# An antibody Fv against a DUF2508 protein from Anaerobranca

Target, a DUF2508 domain-containing protein from Anaerobranca, or possibly one domain of it: MKEILELSKQLQEAIKRRDQYELQANLVDKELFDAIYSKYLAEVEYINYIIKQAKALYDREDFHILRKKKNGRKIK

Starting Fv: VH: EVQLVESGGGLVQPGGSLRLSCAASGLILSDYAMRWVRQAPGKGLEWVSLIFTRGTKRYADSVKGRFIISRHNSKNILYLQMNSLRAEDTAVYFCAREQSHGGLDVWGQGTAVTVSA VL: DIQLTQSPSFLSASVGDRVTITCRASQGIGNMLAWYQQKPGRAPKLLIYAASRLHSGVPSRFSGSGSGTVFTLTISSLQPEDFATYYCQQGKSADLTFGQGTKLEIK

The two are predicted to dock like this:
Amino acid sequence: MKEILELSKQLQEAIKRRDQYELQANLVDKELFDAIYSKYLAEVEYINYIIKQAKALYDREDFHILRKKKNGRKIK
Amino acid sequence: EVQLVESGGGLVQPGGSLRLSCAASGLILSDYAMRWVRQAPGKGLEWVSLIFTRGTKRYADSVKGRFIISRHNSKNILYLQMNSLRAEDTAVYFCAREQSHGGLDVWGQGTAVTVSA
Amino acid sequence: DIQLTQSPSFLSASVGDRVTITCRASQGIGNMLAWYQQKPGRAPKLLIYAASRLHSGVPSRFSGSGSGTVFTLTISSLQPEDFATYYCQQGKSADLTFGQGTKLEIK
Repeated sequence: MKEILELSKQLQEAIKRRDQYELQANLVDKELFDAIYSKYLAEVEYINYIIKQAKALYDREDFHILRKKKNGRKIK
Repeated sequence: EVQLVESGGGLVQPGGSLRLSCAASGLILSDYAMRWVRQAPGKGLEWVSLIFTRGTKRYADSVKGRFIISRHNSKNILYLQMNSLRAEDTAVYFCAREQSHGGLDVWGQGTAVTVSA
Repeated sequence: DIQLTQSPSFLSASVGDRVTITCRASQGIGNMLAWYQQKPGRAPKLLIYAASRLHSGVPSRFSGSGSGTVFTLTISSLQPEDFATYYCQQGKSADLTFGQGTKLEIK
């Protein structure tokens, strides 16, 4: 649970940075725009990574519940 | 399952207008940079327009001032308003989702636009 | 604009062959290159992103390599469904550009 809250914080901070790069891109010439675009994409990649980590953690925490249903109450 | 479905293509005279729609399911359009890409008959792929996650827009030089990309967030529809159409705008138009690597990982089936007298 | 030039433009090959397609960028693009497969009347399909990473659901016979200005797409053992047109695309600039395409035909 602590790990999920930390990932959620990191996710919100990454989203904020992504949106700030988009805003900065509105204010600059072509050369600097493409440099900021690269930073925007890097935050998108980091957001995707955080989401994958959160999904892996959520699935792990559900493992015992699914195992209990499968062994006790579900017929295979 | 992520899907993009374009509509609104057709036959139009030079100088005319069309609005293309791209309906998304399985994704929230405002979470992604989205693109329009076109392909003239028998030709390669050409980027047309971009809308970023917060709504910043960018256009290829060939369409700048004539085309307007937009997004309706609650309907989850991407649009391309095409004005002052020319014969060279004849193409199949695709909407696509941009990913972190600049690649386009989800494409619609395309909608055909023919500009002819 | 960053220009991408593919070679060859046309390739004839047999089922089971190993084929290699090259994409050259007019300036350095790091690893910001994607490869697409397109069949007639269909949308392009992403194969490779970030020069060498295989997109989900793409067969392992496809691989990509390269960085900077020269990139390759390799199909290790050609299958009947692989006859298509292949495009490279750079994402270093927000003004995306595509290679002219490589049409892969049955010999």

The site was mostly helical. CDR-H2 faced target residues R18, D19, E22, N26, F33 and Y40, while CDR-H3 lay along Y37, V44, E45 and N48. CDR-L3 reached K30, F33, D34 and Y37, and CDR-L2 formed a salt bridge with E45.

All structures and binding changes here were predicted by computation, and none was measured. Numbering is sequential along each chain. Antibody residues are marked VH or VL, and unmarked residues belong to the target. Each variant was built on and compared with the baseline, the best design up to that point.

## CDR-H2 beside R18 and E22

With T to W at VH position 56, the modelled interface deteriorated sharply. Threonine had rested against E22 and N26 and hydrogen-bonded to both. Tryptophan still touched them and kept a backbone hydrogen bond to E22, but lost the side-chain bonds. Its large, rigid ring probably fitted this spot poorly.

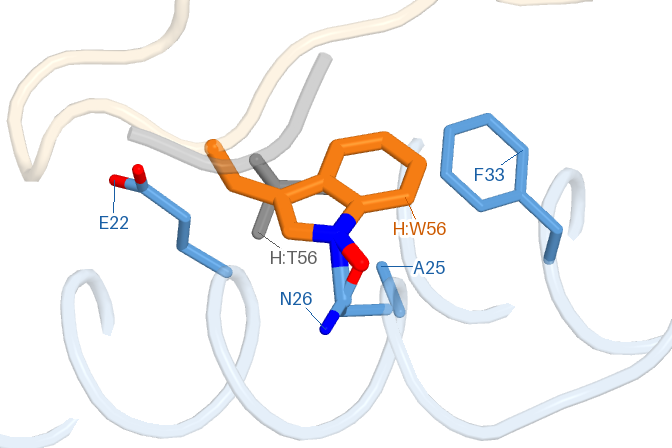
T to W at VH position 56 near E22, A25, N26 and F33, with the old side chain gray, the new one orange and target residues blue. Each close-up shows one of several predicted models, with close polar atoms joined by dashes; only those that persist from model to model count as bonds in the text.

Swapping T to W at VH position 53 also made predicted affinity fall steeply. Threonine had formed hydrogen bonds with R18, E22 and Y40. Tryptophan lay against R18, D19 and Y40 without making any, which suggested that the ring was too bulky to let the loop sit closely.

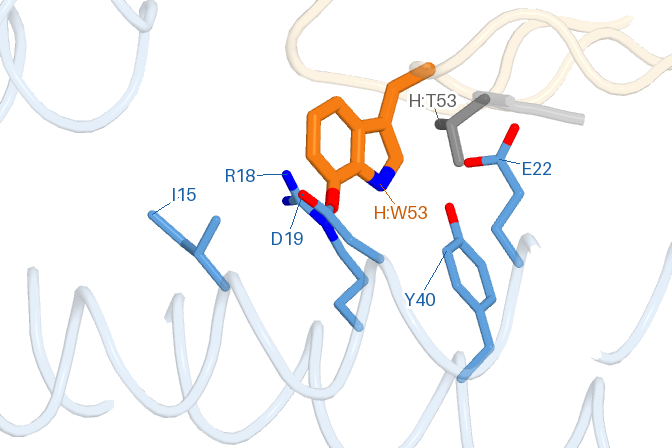
T to W at VH position 53, with I15, R18, D19, E22 and Y40.

## CDR-H3 along Y37 to N48

After Q to N at VH position 99, predicted affinity rose. Asparagine, shorter by one methylene, gave up glutamine's hydrogen bond to N48 and only grazed L41. Elsewhere, VH H101 came to rest against E45 and VH T53 gained a backbone hydrogen bond to Y40. The shorter amide may have let the loops settle better. This variant became the baseline.

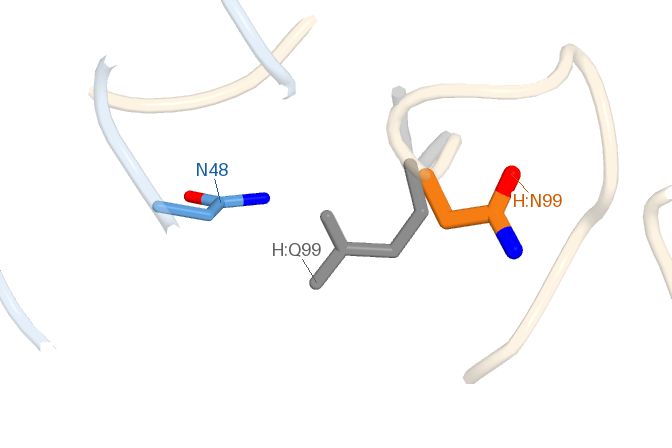
Q to N at VH position 99, with N48.

S to A at VH position 100 left the modelled interface about the same. Both residues sat against V44 and E45, so the hydroxyl appeared to contribute little. The baseline kept serine.

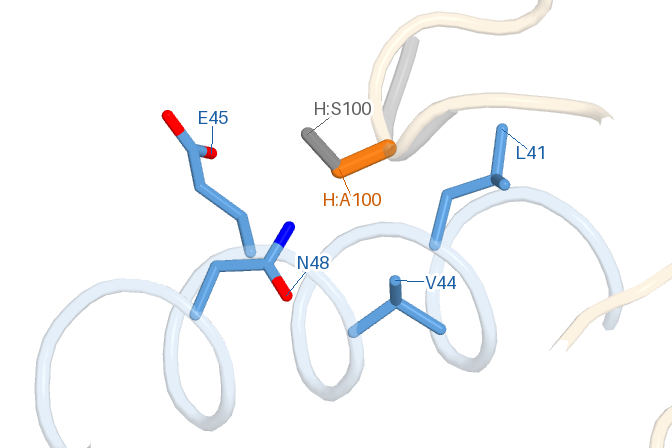
S to A at VH position 100, with L41, V44, E45 and N48.

A variant combining E to Y at VH position 98 with M to F at VL position 32 was much less likely to bind, by the model. Glutamate had lain against Y37 and hydrogen-bonded to it, while methionine had only brushed L41. Both new rings pressed on L41. The glutamate's contacts vanished, as did the VH H101 contact with E45 and the backbone bond between VL A94 and D34. Losing a partner for the Y37 hydroxyl was one plausible cause and crowding another, but the swaps were not tested separately.

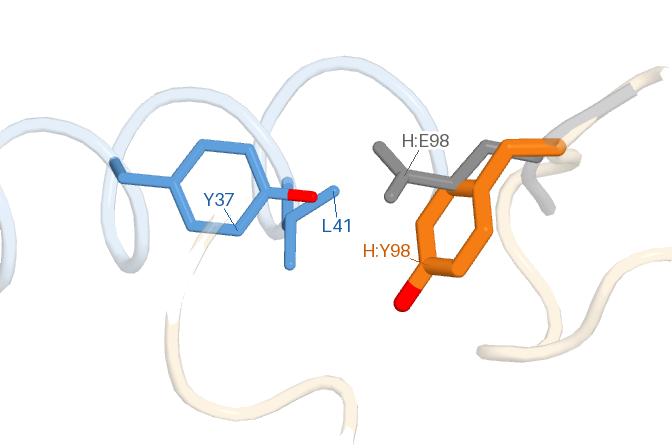
E to Y at VH position 98, with Y37 and L41.

## CDR-H2 against Y40

The modelled interface improved with T to P at VH position 53. Proline gave up threonine's hydrogen bonds to R18, E22 and Y40 and instead nestled against R18 and Y40, while VH D31 gained a backbone bond to R18. Those threonine bonds were evidently dispensable, and a compact ring may have steadied the loop where tryptophan had been too large. Proline joined VH N99 in the baseline.

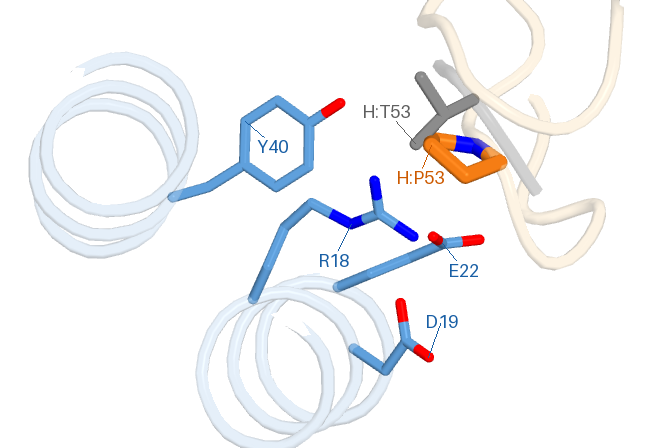
T to P at VH position 53, with R18, D19, E22 and Y40.

F to I at VH position 52 brought a large fall in predicted affinity. Phenylalanine had spanned E22 and the aromatic residues F33, Y37 and Y40, whereas isoleucine reached only E22 and Y37. VH D31 and VH P53 lost their hold on R18, and VH R35 lost its hydrogen bond to Y37. New contacts from VH I28 to R73, VH L50 to Y37 and VH R58 to K30 did not compensate. The aromatic cluster seemed to need a broad, flat partner.

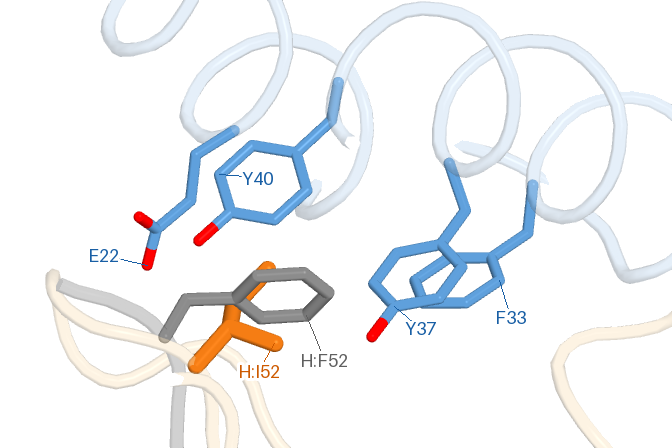
F to I at VH position 52, with E22, F33, Y37 and Y40.

## CDR-H3, CDR-H1 and CDR-L3

G to A at VH position 103 made no appreciable difference to predicted affinity. Neither residue was in regular contact with the target, and the added methyl was not kept.

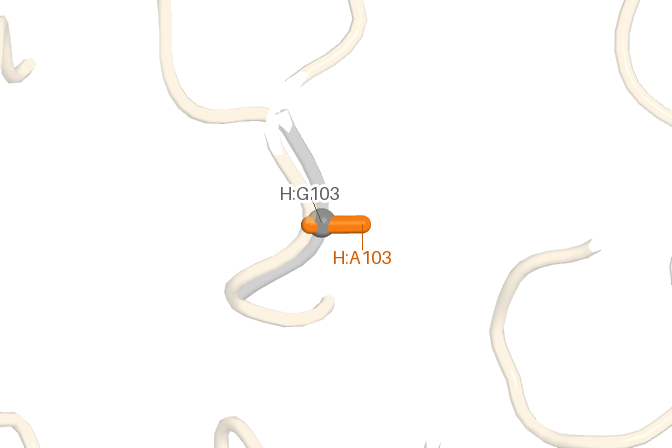
G to A at VH position 103, with no target residue near enough to draw.

Pairing G to S at VH position 26 with A to P at VL position 94 left the design about as likely to bind, by the model. VH position 26 stayed clear of the target. Proline preserved alanine's contacts with F33 and Y37 and touched D34, but lost the backbone hydrogen bond to it, as expected of a residue with no amide hydrogen. The added packing may have offset that loss. Neither swap was retained.

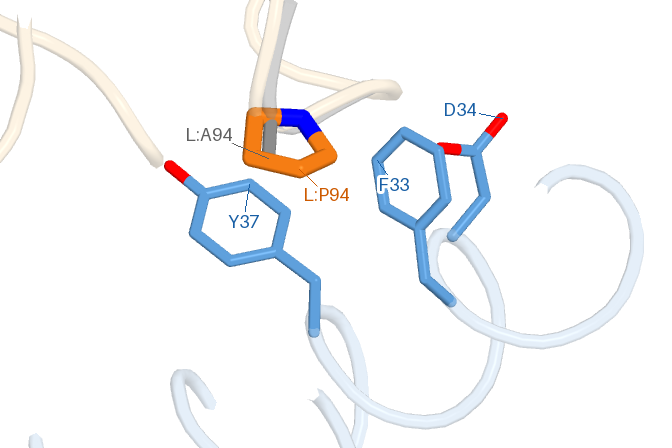
A to P at VL position 94, with F33, D34 and Y37.

When A to Y at VH position 33 was combined with G to M at VH position 102, the modelled interface deteriorated severely. Alanine had lightly touched Y40, and glycine Y37 and L41. The variant could not be placed reliably on the target, so its contacts were unknown. One or both positions may have lacked room for a large side chain.

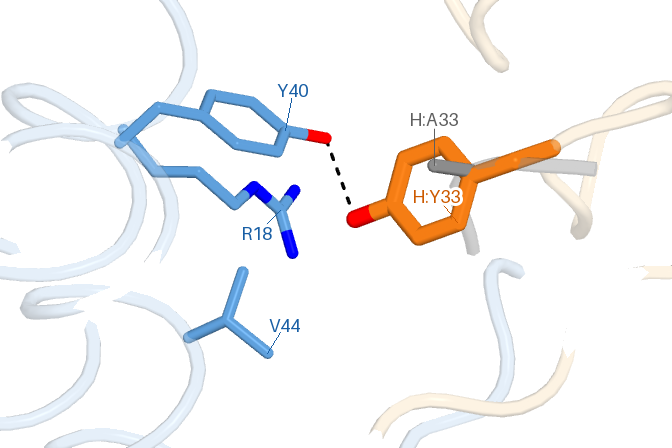
A to Y at VH position 33, with R18, Y40 and V44.

S to A at VH position 100, repeated on the baseline containing VH P53, again left predicted affinity essentially level. Contacts with V44 and E45 persisted. VH H101 gained a hydrogen bond to E45 without evident benefit, and serine stayed.

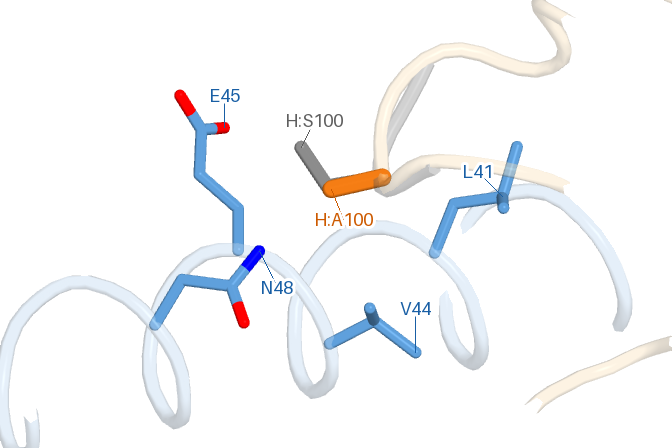
S to A at VH position 100, with L41, V44, E45 and N48.

## CDR-H1 and the surface from E22 to F33

The modelled interface held steady with R to T at VH position 35 plus T to L at VH position 56. The short threonine lost arginine's hydrogen bond to Y37. Leucine gave up a side-chain bond to E22 but kept the backbone one, and extended its packing from E22 and N26 to A25 and F33. VL A94 also lost its backbone bond to D34. Gains and losses may have cancelled, and the baseline was unchanged.

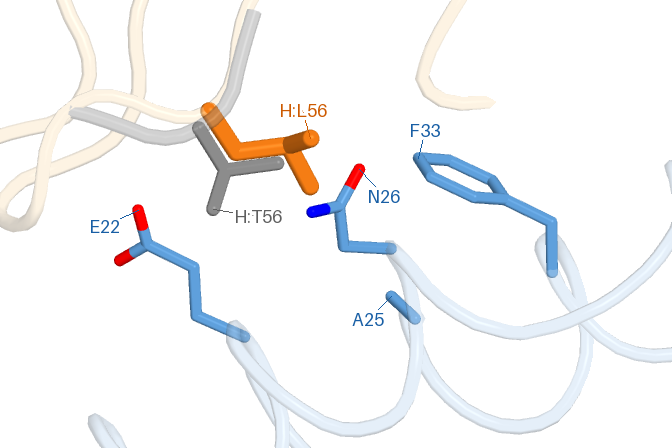
T to L at VH position 56, with E22, A25, N26 and F33.

Predicted affinity scarcely moved with L to F at VH position 27. Neither side chain engaged the target consistently, so the ring had little to add and was not adopted.

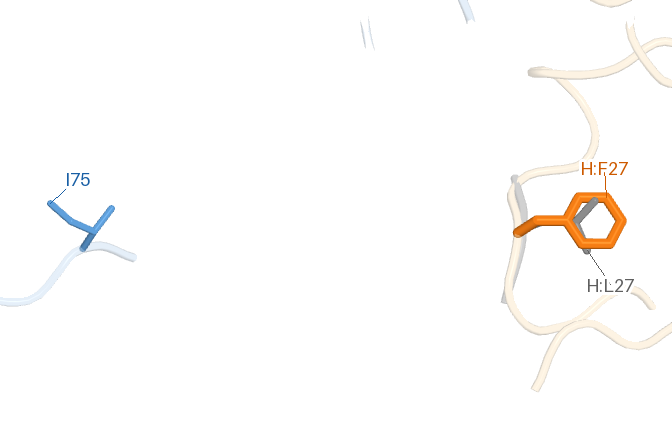
L to F at VH position 27, with I75.

Combining T to L at VH position 56 with M to L at VL position 32 made the design more likely to bind, by the model. VH L56 again traded the side-chain bond to E22 for nonpolar contact with A25 and F33, this time with VH R35 in place. VL L32 lost methionine's faint contact with L41. The wider packing at VH position 56 was a plausible source of the gain, though no variant isolated either swap. Both entered the baseline.

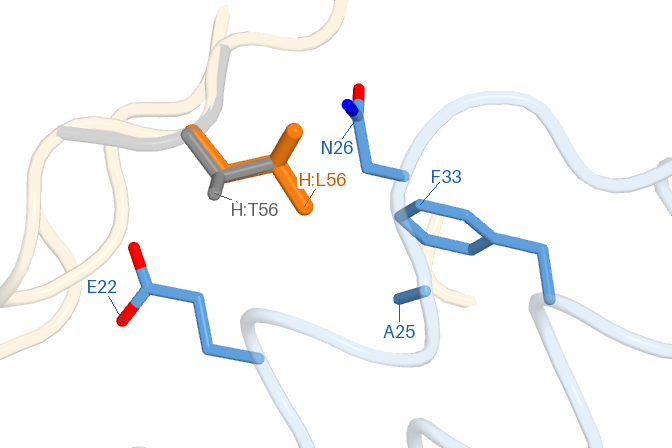
T to L at VH position 56, with E22, A25, N26 and F33.

G to A at VH position 55 had little effect on the modelled interface. The backbone hydrogen bond to E22 survived, and the methyl added no contact. Glycine remained.

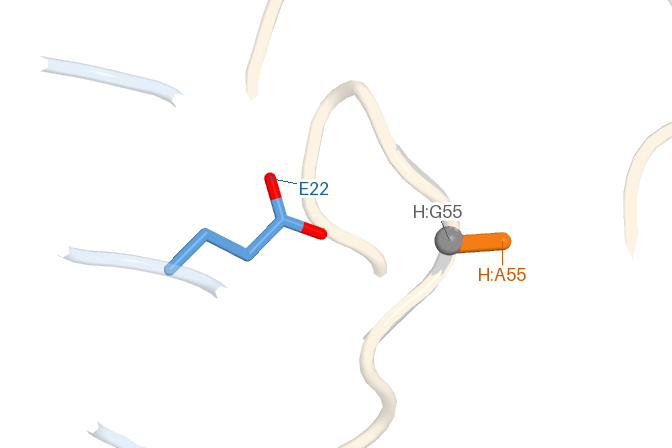
G to A at VH position 55, with E22.

Predicted affinity fell heavily with L to W at VH position 56 plus R to F at VH position 58. Tryptophan kept E22 and N26 and reached L23, but lost A25 and F33. Phenylalanine maintained arginine's contact with F33 while removing a positive charge near K30, which might have been expected to help. The earlier result with VH W56 alone made tryptophan the likelier cause, leaving the effect of VH F58 unknown.

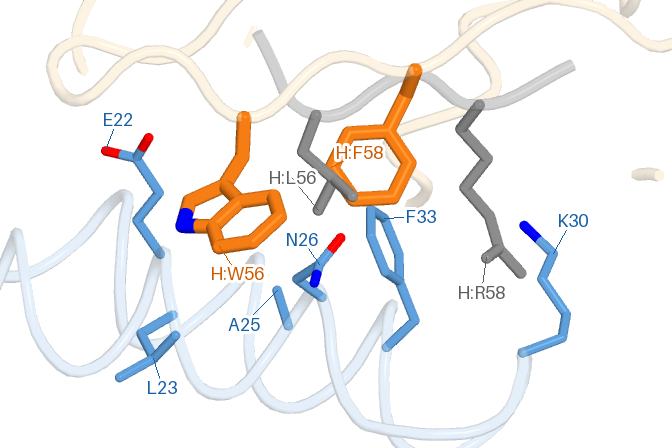
L to W at VH position 56 and R to F at VH position 58, with E22, L23, A25, N26, K30 and F33.

## The flanks at K30 and R18

With I to W at VH position 28 and A to Y at VL position 94, the modelled interface deteriorated. Tryptophan leaned on R73, whereas isoleucine had skimmed K74. Tyrosine added K30 to alanine's contacts with F33 and Y37 but lost the backbone bond to D34, and VH R58 no longer lay close to K30. Since the variant with VL P94 had tolerated losing that bond, added bulk at either position seemed a likelier explanation.

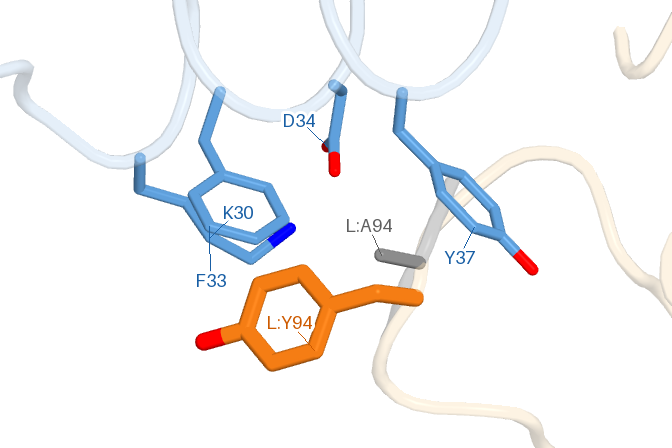
A to Y at VL position 94, with K30, F33, D34 and Y37.

P to N at VH position 53 left the design roughly as likely to bind, by the model. Asparagine kept the contacts with R18 and Y40, adding a hydrogen bond to Y40 and a backbone bond to E22, while VH D31 lost its bond to R18. A compact fit, apparently possible without proline's rigidity, seemed to matter more than extra hydrogen bonds. Proline was retained.

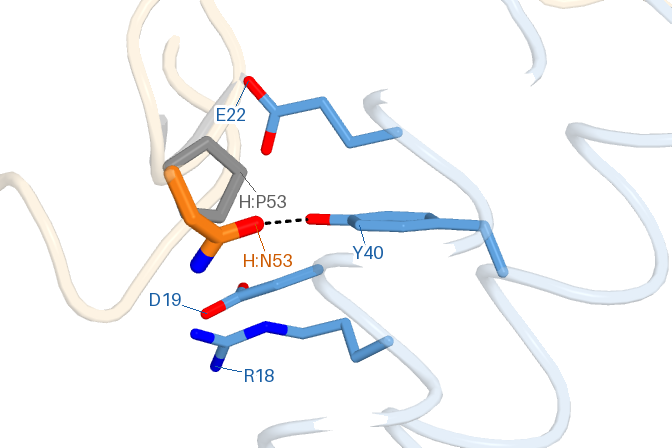
P to N at VH position 53, with R18, D19, E22 and Y40.

## The resulting complex

The best design carried four swaps: T to P at VH position 53, T to L at VH position 56, Q to N at VH position 99 and M to L at VL position 32. Its predicted affinity was far above that of the starting Fv, and its interface was modelled with confidence.

Final Fv: VH: EVQLVESGGGLVQPGGSLRLSCAASGLILSDYAMRWVRQAPGKGLEWVSLIFPRGLKRYADSVKGRFIISRHNSKNILYLQMNSLRAEDTAVYFCARENSHGGLDVWGQGTAVTVSA VL: DIQLTQSPSFLSASVGDRVTITCRASQGIGNLLAWYQQKPGRAPKLLIYAASRLHSGVPSRFSGSGSGTVFTLTISSLQPEDFATYYCQQGKSADLTFGQGTKLEIK

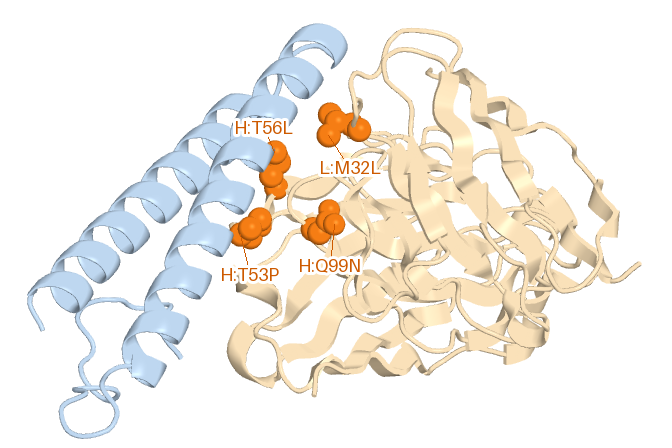
The whole final complex, with the target pale blue, the Fv pale orange and the changed side chains as orange spheres.

## What the predictions favored at this site

The predictions favored a close-fitting CDR-H2, with an aromatic ring at VH position 52 against F33, Y37 and Y40, and backbone hydrogen bonds from VH positions 54 to 56 to E22. VH position 53 suited proline or asparagine beside R18 and Y40. Leucine at VH position 56 covered A25 and F33, although its benefit appeared only together with VL L32. In CDR-H3, asparagine was preferred to glutamine at VH position 99, and serine or alanine served at VH position 100.

Polar partners surrounded this core. VH R35 and VH E98 bonded to Y37, and VL S93 and VL A94 to D34. Salt bridges joined VH R54 to D19, VL R53 to E45 and VL D95 to K30. None was tested alone, so their individual importance remained uncertain.

The clearest things to avoid were tryptophan at VH position 53 or 56 and isoleucine in place of VH F52. Paired swaps that put large side chains at VH positions 33 and 102, at VH 98 and VL 32, or at VH 28 and VL 94 also lowered predicted affinity. Overall, the predictions favored keeping the central aromatic ring and fitting small or medium side chains around it.